The target is Ragulator complex protein LAMTOR4.

Target sequence: MTAAALTAGLERIPDQLGYLVISEDGVLASAGELENDEHTAGVIMQMVRTACRFRLSGSSDAPFKRMSVILEDFVYAVTVSGHKVFVVKRHNNQHDPISV

Starting nanobody, numbered sequentially along its chain: EVQLVESGGGLVQPGGSLRLSCAASGRTSSINFMAWYRQAPGKGRELVAGILTSGVKMYADSVKGRFTISRDNAKNTLYLQMNSLRPEDTAVYYCAAAQLLAGAPVSSRSIPILYWGQGTLVTVSS

Predicted complex (target, then binder):
Amino acid sequence: MTAAALTAGLERIPDQLGYLVISEDGVLASAGELENDEHTAGVIMQMVRTACRFRLSGSSDAPFKRMSVILEDFVYAVTVSGHKVFVVKRHNNQHDPISV
Amino acid sequence: EVQLVESGGGLVQPGGSLRLSCAASGRTSSINFMAWYRQAPGKGRELVAGILTSGVKMYADSVKGRFTISRDNAKNTLYLQMNSLRPEDTAVYYCAAAQLLAGAPVSSRSIPILYWGQGTLVTVSS
Repeated sequence: MTAAALTAGLERIPDQLGYLVISEDGVLASAGELENDEHTAGVIMQMVRTACRFRLSGSSDAPFKRMSVILEDFVYAVTVSGHKVFVVKRHNNQHDPISV
Repeated sequence: EVQLVESGGGLVQPGGSLRLSCAASGRTSSINFMAWYRQAPGKGRELVAGILTSGVKMYADSVKGRFTISRDNAKNTLYLQMNSLRPEDTAVYYCAAAQLLAGAPVSSRSIPILYWGQGTLVTVSS
């Protein structure tokens, strides 16, 4: 699958600040605030490998598909699909805070 | 050489709340990631939430908005506030700790060594 095919849906996401497409072998594509951000890609891939390591036995459970990594100012939406990890950076201020 | 002790599990009705604690001791200075995993009967162990020493938090989408992870760095204690509990949250909850390798390239394929607690049972049932 080409880099263009991997990124077409990601580029259509409104309000995204950047994205990463990560494989076992490295970063396949990056854009925006995440362009060439090998450090963020490495940390996220370590988290994904750790999160997924205990689904090994071929159980009927759905595979881990999505998680959110939450920082003060922004959020990474992380999706695992096939052999790829898709990361989208968005502003954290788009959700409504709960008032008193 | 890192020891993790969970507490706070119990029986609670659907819609209820519980707060789990995990006390870490031993050689914790290299630990930069702590997390809660859970294992329901007959299922694999899955990530629930994690936190880096920087304060960055992560949640499985199934618990986002209901569970809050936090850490008291002075006490080396990890917490999980669980609200709006559902029967499918019934599981043994495990505390985990690791050193994530921030400089490791994506292609390294190394998996951090996880230290584990003994687990605390949470049962959500009428």

All structures here are modeled, so read every effect on binding as a prediction rather than a measurement.

What happens when the binder's CDR3 loop changes from A to Q at position 102?

Prediction: The effect is positive, and this mutant becomes the parent sequence. Neither side chain keeps a steady contact with the target, so the contacts do not explain the gain.

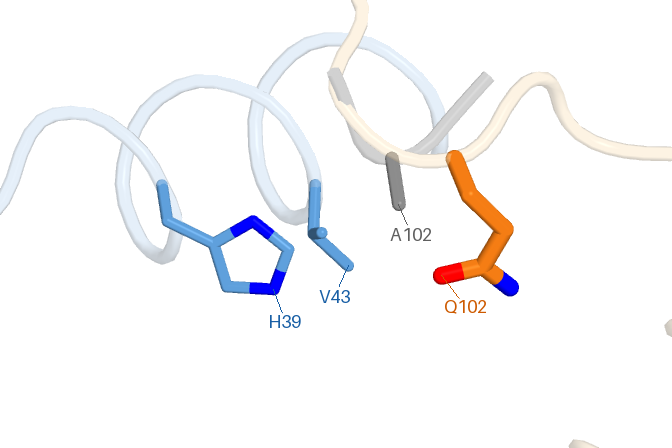
A to Q at position 102 with target H39 and V43; the old side chain is gray, the new one orange and the target's residues blue. Here and below, any dashes link polar atoms that lie close in one sampled model; a bond that most other predictions lack is treated as absent in the text.

How does K to S at position 57, in CDR2, compare?

Prediction: The mutant falls far behind, with no reliable binding pose. Binder K57 makes a backbone-to-backbone hydrogen bond with target I70. Serine could make the same bond, so this contact alone cannot account for the loss.

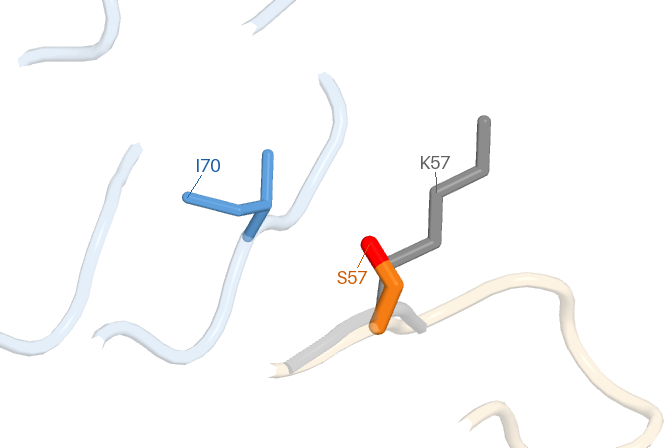
K to S at position 57, overlaid on the parent's pose, with target I70.

What does V to L at position 106, in CDR3, do?

Prediction: Modeled affinity decreases sharply, and the binder's placement becomes uncertain. Its V106 nestles among target I22, G26, A41 and M45, with a backbone hydrogen bond to target R49. Leucine is also hydrophobic, but may be too long for this pocket.

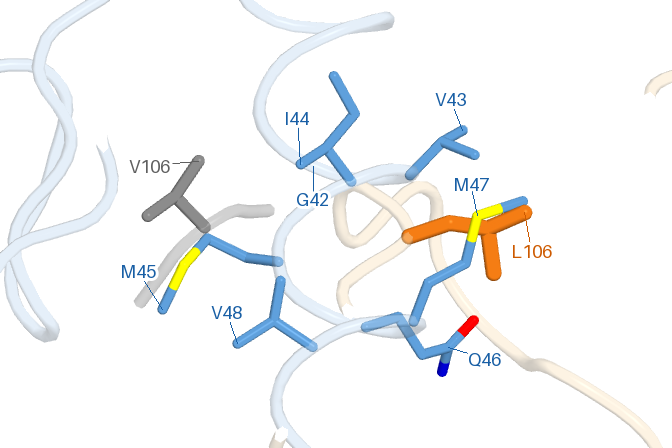
V to L at position 106, overlaid on the parent's pose, with target G42 through V48.

What if CDR3 takes both L to R at position 101 and S to T at position 107?

Prediction: The effect is strongly negative, and no convincing complex emerges. In the parent sequence, L101 grazes target Q46 and S107 rests against target D25. Either the new charge or the added branching could be responsible.

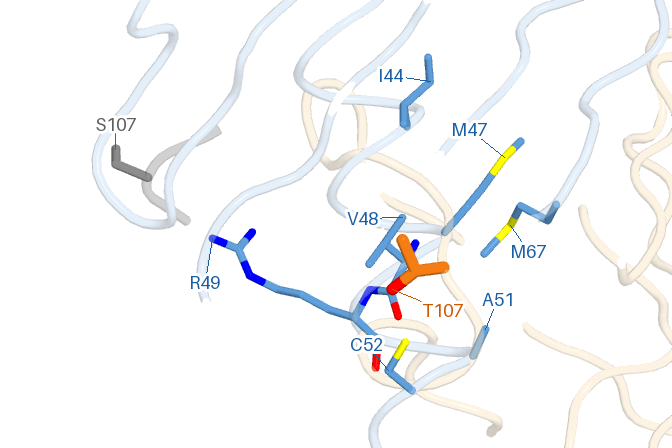
S to T at position 107, overlaid on the parent's pose, with target residues including M47, V48 and R49.

Does V to L at position 56, in CDR2, make a difference?

Prediction: Expected affinity is about unchanged, and the parent sequence keeps valine. Leucine trades contact with target L71 for target M47 and V69, plausibly an even exchange of hydrophobic surfaces.

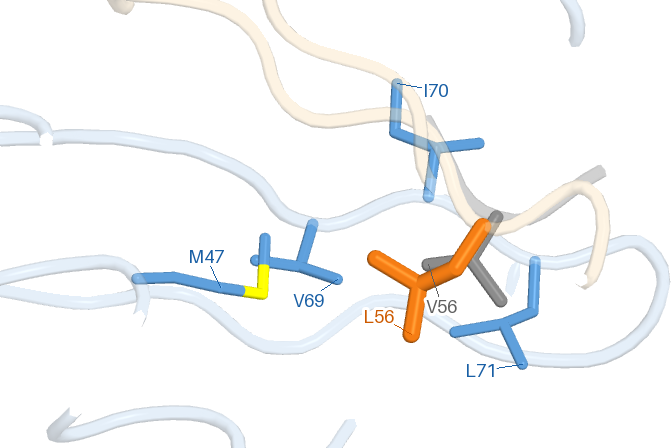
V to L at position 56 with target M47, V69, I70 and L71.

And if V to L at position 56 comes with L to W at position 52, also in CDR2?

Prediction: This pair comes out far behind and cannot be placed with confidence. Binder L52 normally lies against target M47, and binder V56 against target L71. Since the substitution at 56 is neutral alone, the bulky tryptophan is the likelier cause, though it is not tested separately.

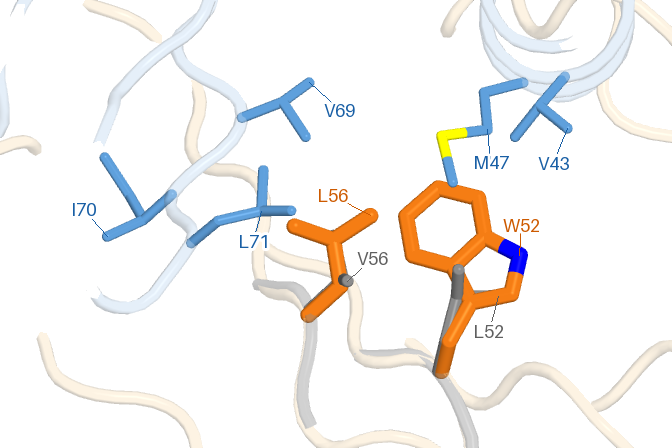
L to W at position 52 and V to L at position 56, overlaid on the parent's pose, with target residues including M47, V69 and L71.

What follows from S to Y at position 108, in CDR3?

Prediction: Computed affinity decreases steeply, leaving no dependable pose. Binder S108 hydrogen-bonds through its backbone to target R49, and a large ring may disturb the loop shape that allows this bond.

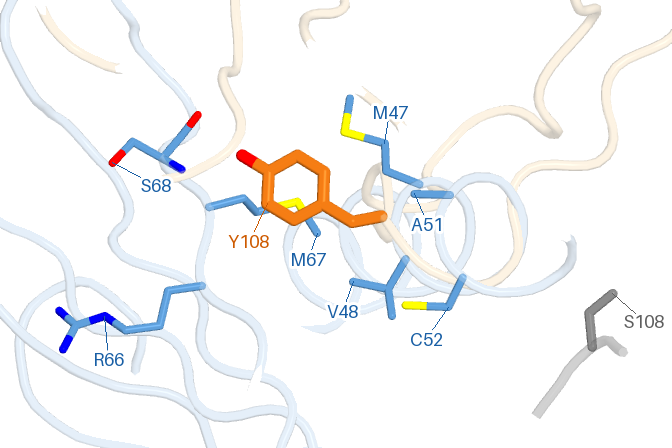
S to Y at position 108, overlaid on the parent's pose, with target residues including M47, A51 and M67.

How does the binder fare with Y to T at position 59 and A to N at position 104?

Prediction: It fares far worse, and its position on the target is unresolved. In CDR2, Y59 pairs its backbone with target S68 and leans on target I70, while A104 in CDR3 only brushes target G42 and Q46. Losing the ring may matter, but so may crowding from asparagine.

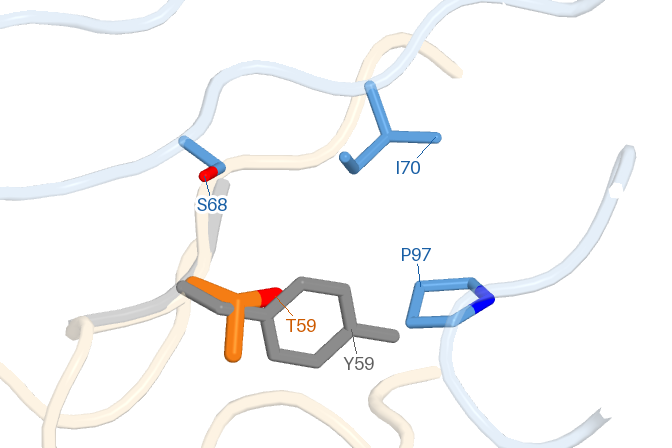
Y to T at position 59, overlaid on the parent's pose, with target S68, I70 and P97.

What about S to G at position 107?

Prediction: The effect is neutral, so serine stays. Its contact with target D25 gives way to glancing contacts with target E24, D25 and R49, suggesting that the serine side chain contributes little.

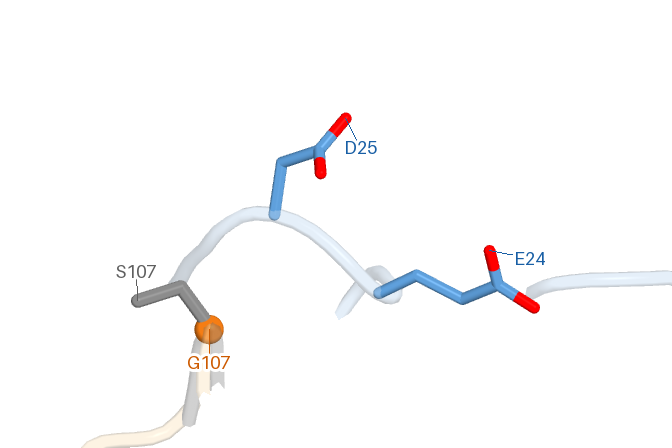
S to G at position 107 with target E24 and D25.

Where does F to W at position 33, in CDR1, leave the binder?

Prediction: It comes out far ahead and becomes the parent sequence. Binder F33 has no lasting target contact, whereas W33 sits against target T50, and binder L100 gains contact with target M47. The larger ring probably fills a gap beside the target helix and may help position CDR3.

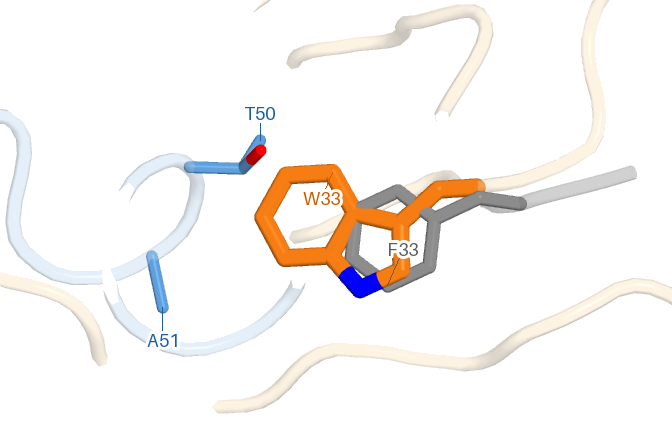
F to W at position 33 with target T50 and A51.

What is the effect of L to Y at position 114, in CDR3?

Prediction: It is strongly negative. Tyrosine retains leucine's contacts with target T50 and R53 and adds a hydrogen bond to T50. Elsewhere, binder R45 gains contact with target F54, while binder I111 loses contact with target R49. That loss may reflect a shifted loop, but the contacts do not clearly explain so large a drop.

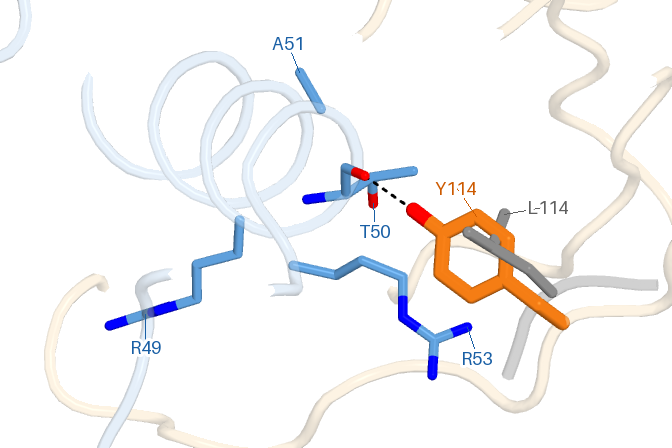
L to Y at position 114 with target R49, T50, A51 and R53.

How does L to H at position 114 compare with the parent sequence?

Prediction: Modeled affinity decreases greatly, this time without a trustworthy pose. Together, the two mutants suggest that the surface at target T50 and R53 suits an aliphatic side chain better than a ring bearing polar atoms.

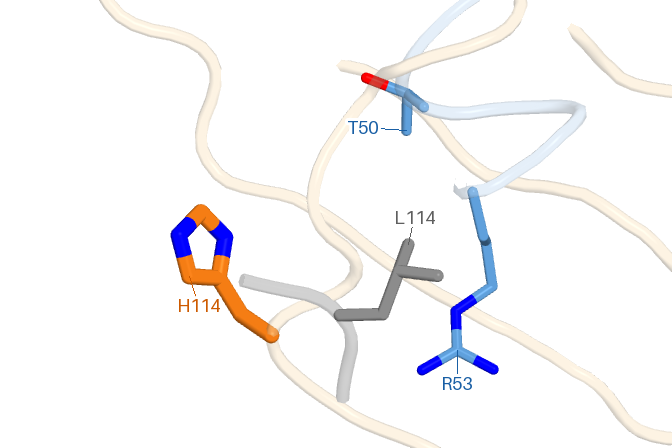
L to H at position 114, overlaid on the parent's pose, with target T50 and R53.

What comes of combining W to N at position 33 with V to D at position 106?

Prediction: The mutant lands far behind, with no well-defined complex. Asparagine removes the ring that meets target T50, and aspartate brings a charge to the nonpolar pocket around target I22 and M45. Both are plausible costs, and their shares cannot be separated.

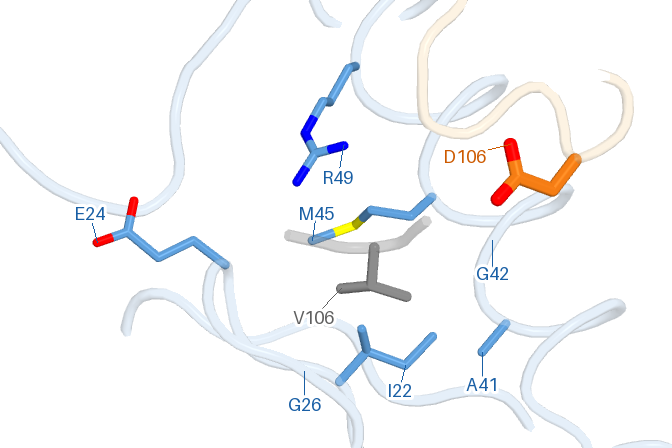
V to D at position 106, overlaid on the parent's pose, with target residues including I22, G26, A41 and M45.

What if CDR3 carries L to T at position 101 and Q to L at position 102?

Prediction: Expected affinity increases, and both substitutions enter the parent sequence. Binder position 101 only skims target Q46 either way. At 102, faint contacts with target H39 and V43 become firmer packing against V43. This hydrophobic match may explain the gain, although neither substitution is tested alone.

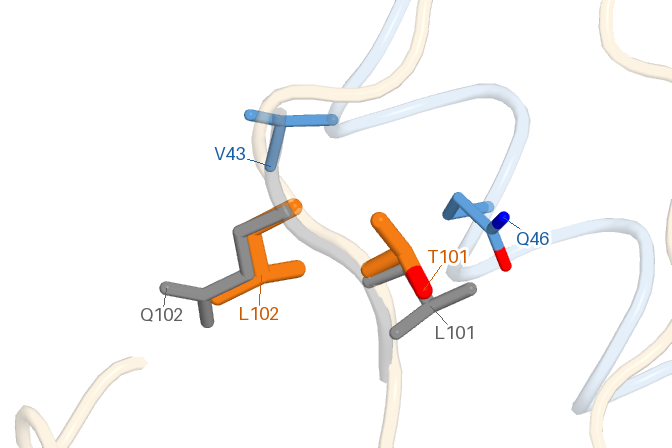
L to T at position 101 and Q to L at position 102 with target V43 and Q46.

What does W to Q at position 33 do?

Prediction: Computed affinity decreases sharply. Glutamine gives up target T50 and scarcely reaches target M47, while binder M58 and L100 lose contact with target M67 and M47, respectively. Binder Y37 gains packing against target T50, binder T101 a backbone hydrogen bond to target Q46, and binder R109 a salt bridge with target E24. These apparently cannot replace the packing that tryptophan supports.

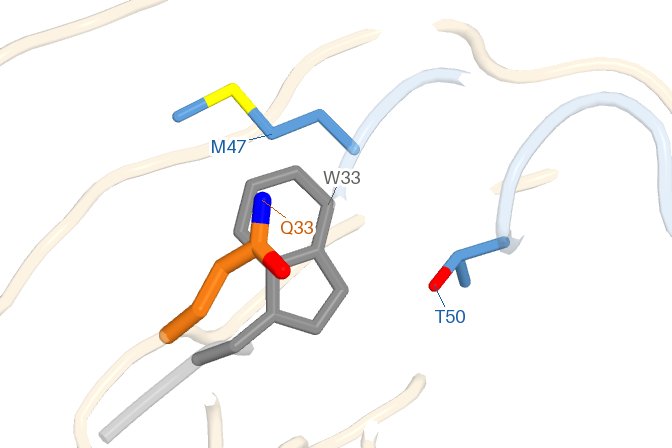
W to Q at position 33 with target M47 and T50.

How do S to D at position 107 and P to F at position 112 perform together?

Prediction: The effect is strongly negative, and the model cannot settle on a pose. Binder S107 lies at the edge of target E24 and D25, where aspartate could be repelled. Binder P112 touches target Q46 and hydrogen-bonds through its backbone to target R53, an arrangement that may rely on proline's rigidity. Either substitution could be the cause.

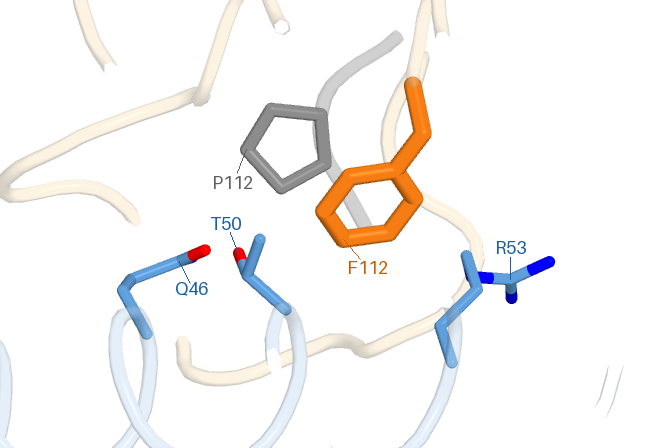
P to F at position 112 with target Q46, T50 and R53.

The best design overall comes out far ahead of the start in the prediction, with a confidently modeled interface. It carries F to W at position 33, L to T at position 101 and A to L at position 102, the last by way of glutamine.

Final sequence: EVQLVESGGGLVQPGGSLRLSCAASGRTSSINWMAWYRQAPGKGRELVAGILTSGVKMYADSVKGRFTISRDNAKNTLYLQMNSLRPEDTAVYYCAAAQLTLGAPVSSRSIPILYWGQGTLVTVSS

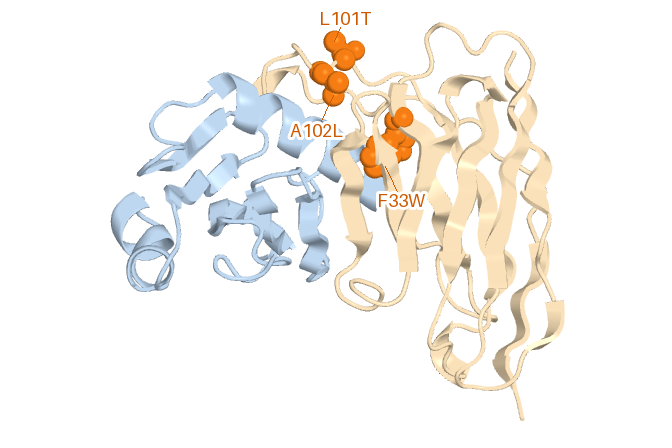
The whole final complex, with the target pale blue, the binder pale orange and side chains that differ from the start as orange spheres.

Against LAMTOR4, the predictions favor well-fitted hydrophobic side chains along the target helix. The clearest preferences in the binder are tryptophan at 33 against target T50, compact valine at 106 beside target I22, G26, A41 and M45, and leucine at 114 against target T50 and R53. Leucine at 102, facing target V43, is favored together with threonine at 101.

The favored design also pairs the backbones of binder K57, Y59 and D61 with the target strand at I70, S68 and R66. It keeps binder L52 against target M47, binder P112 against target Q46, and salt bridges from binder D61 and R109 to target R66 and D25, respectively. There is some freedom at binder position 56, which accepts valine or leucine, and at 107, which accepts serine or glycine.

The predictions argue against serine at 57, glutamine at 33, leucine at 106, tyrosine at 108, and tyrosine or histidine at 114. Bulky rings at 52 or 112, threonine at 59 and acidic residues at 106 or 107 also look unfavorable, though that evidence comes only from paired substitutions.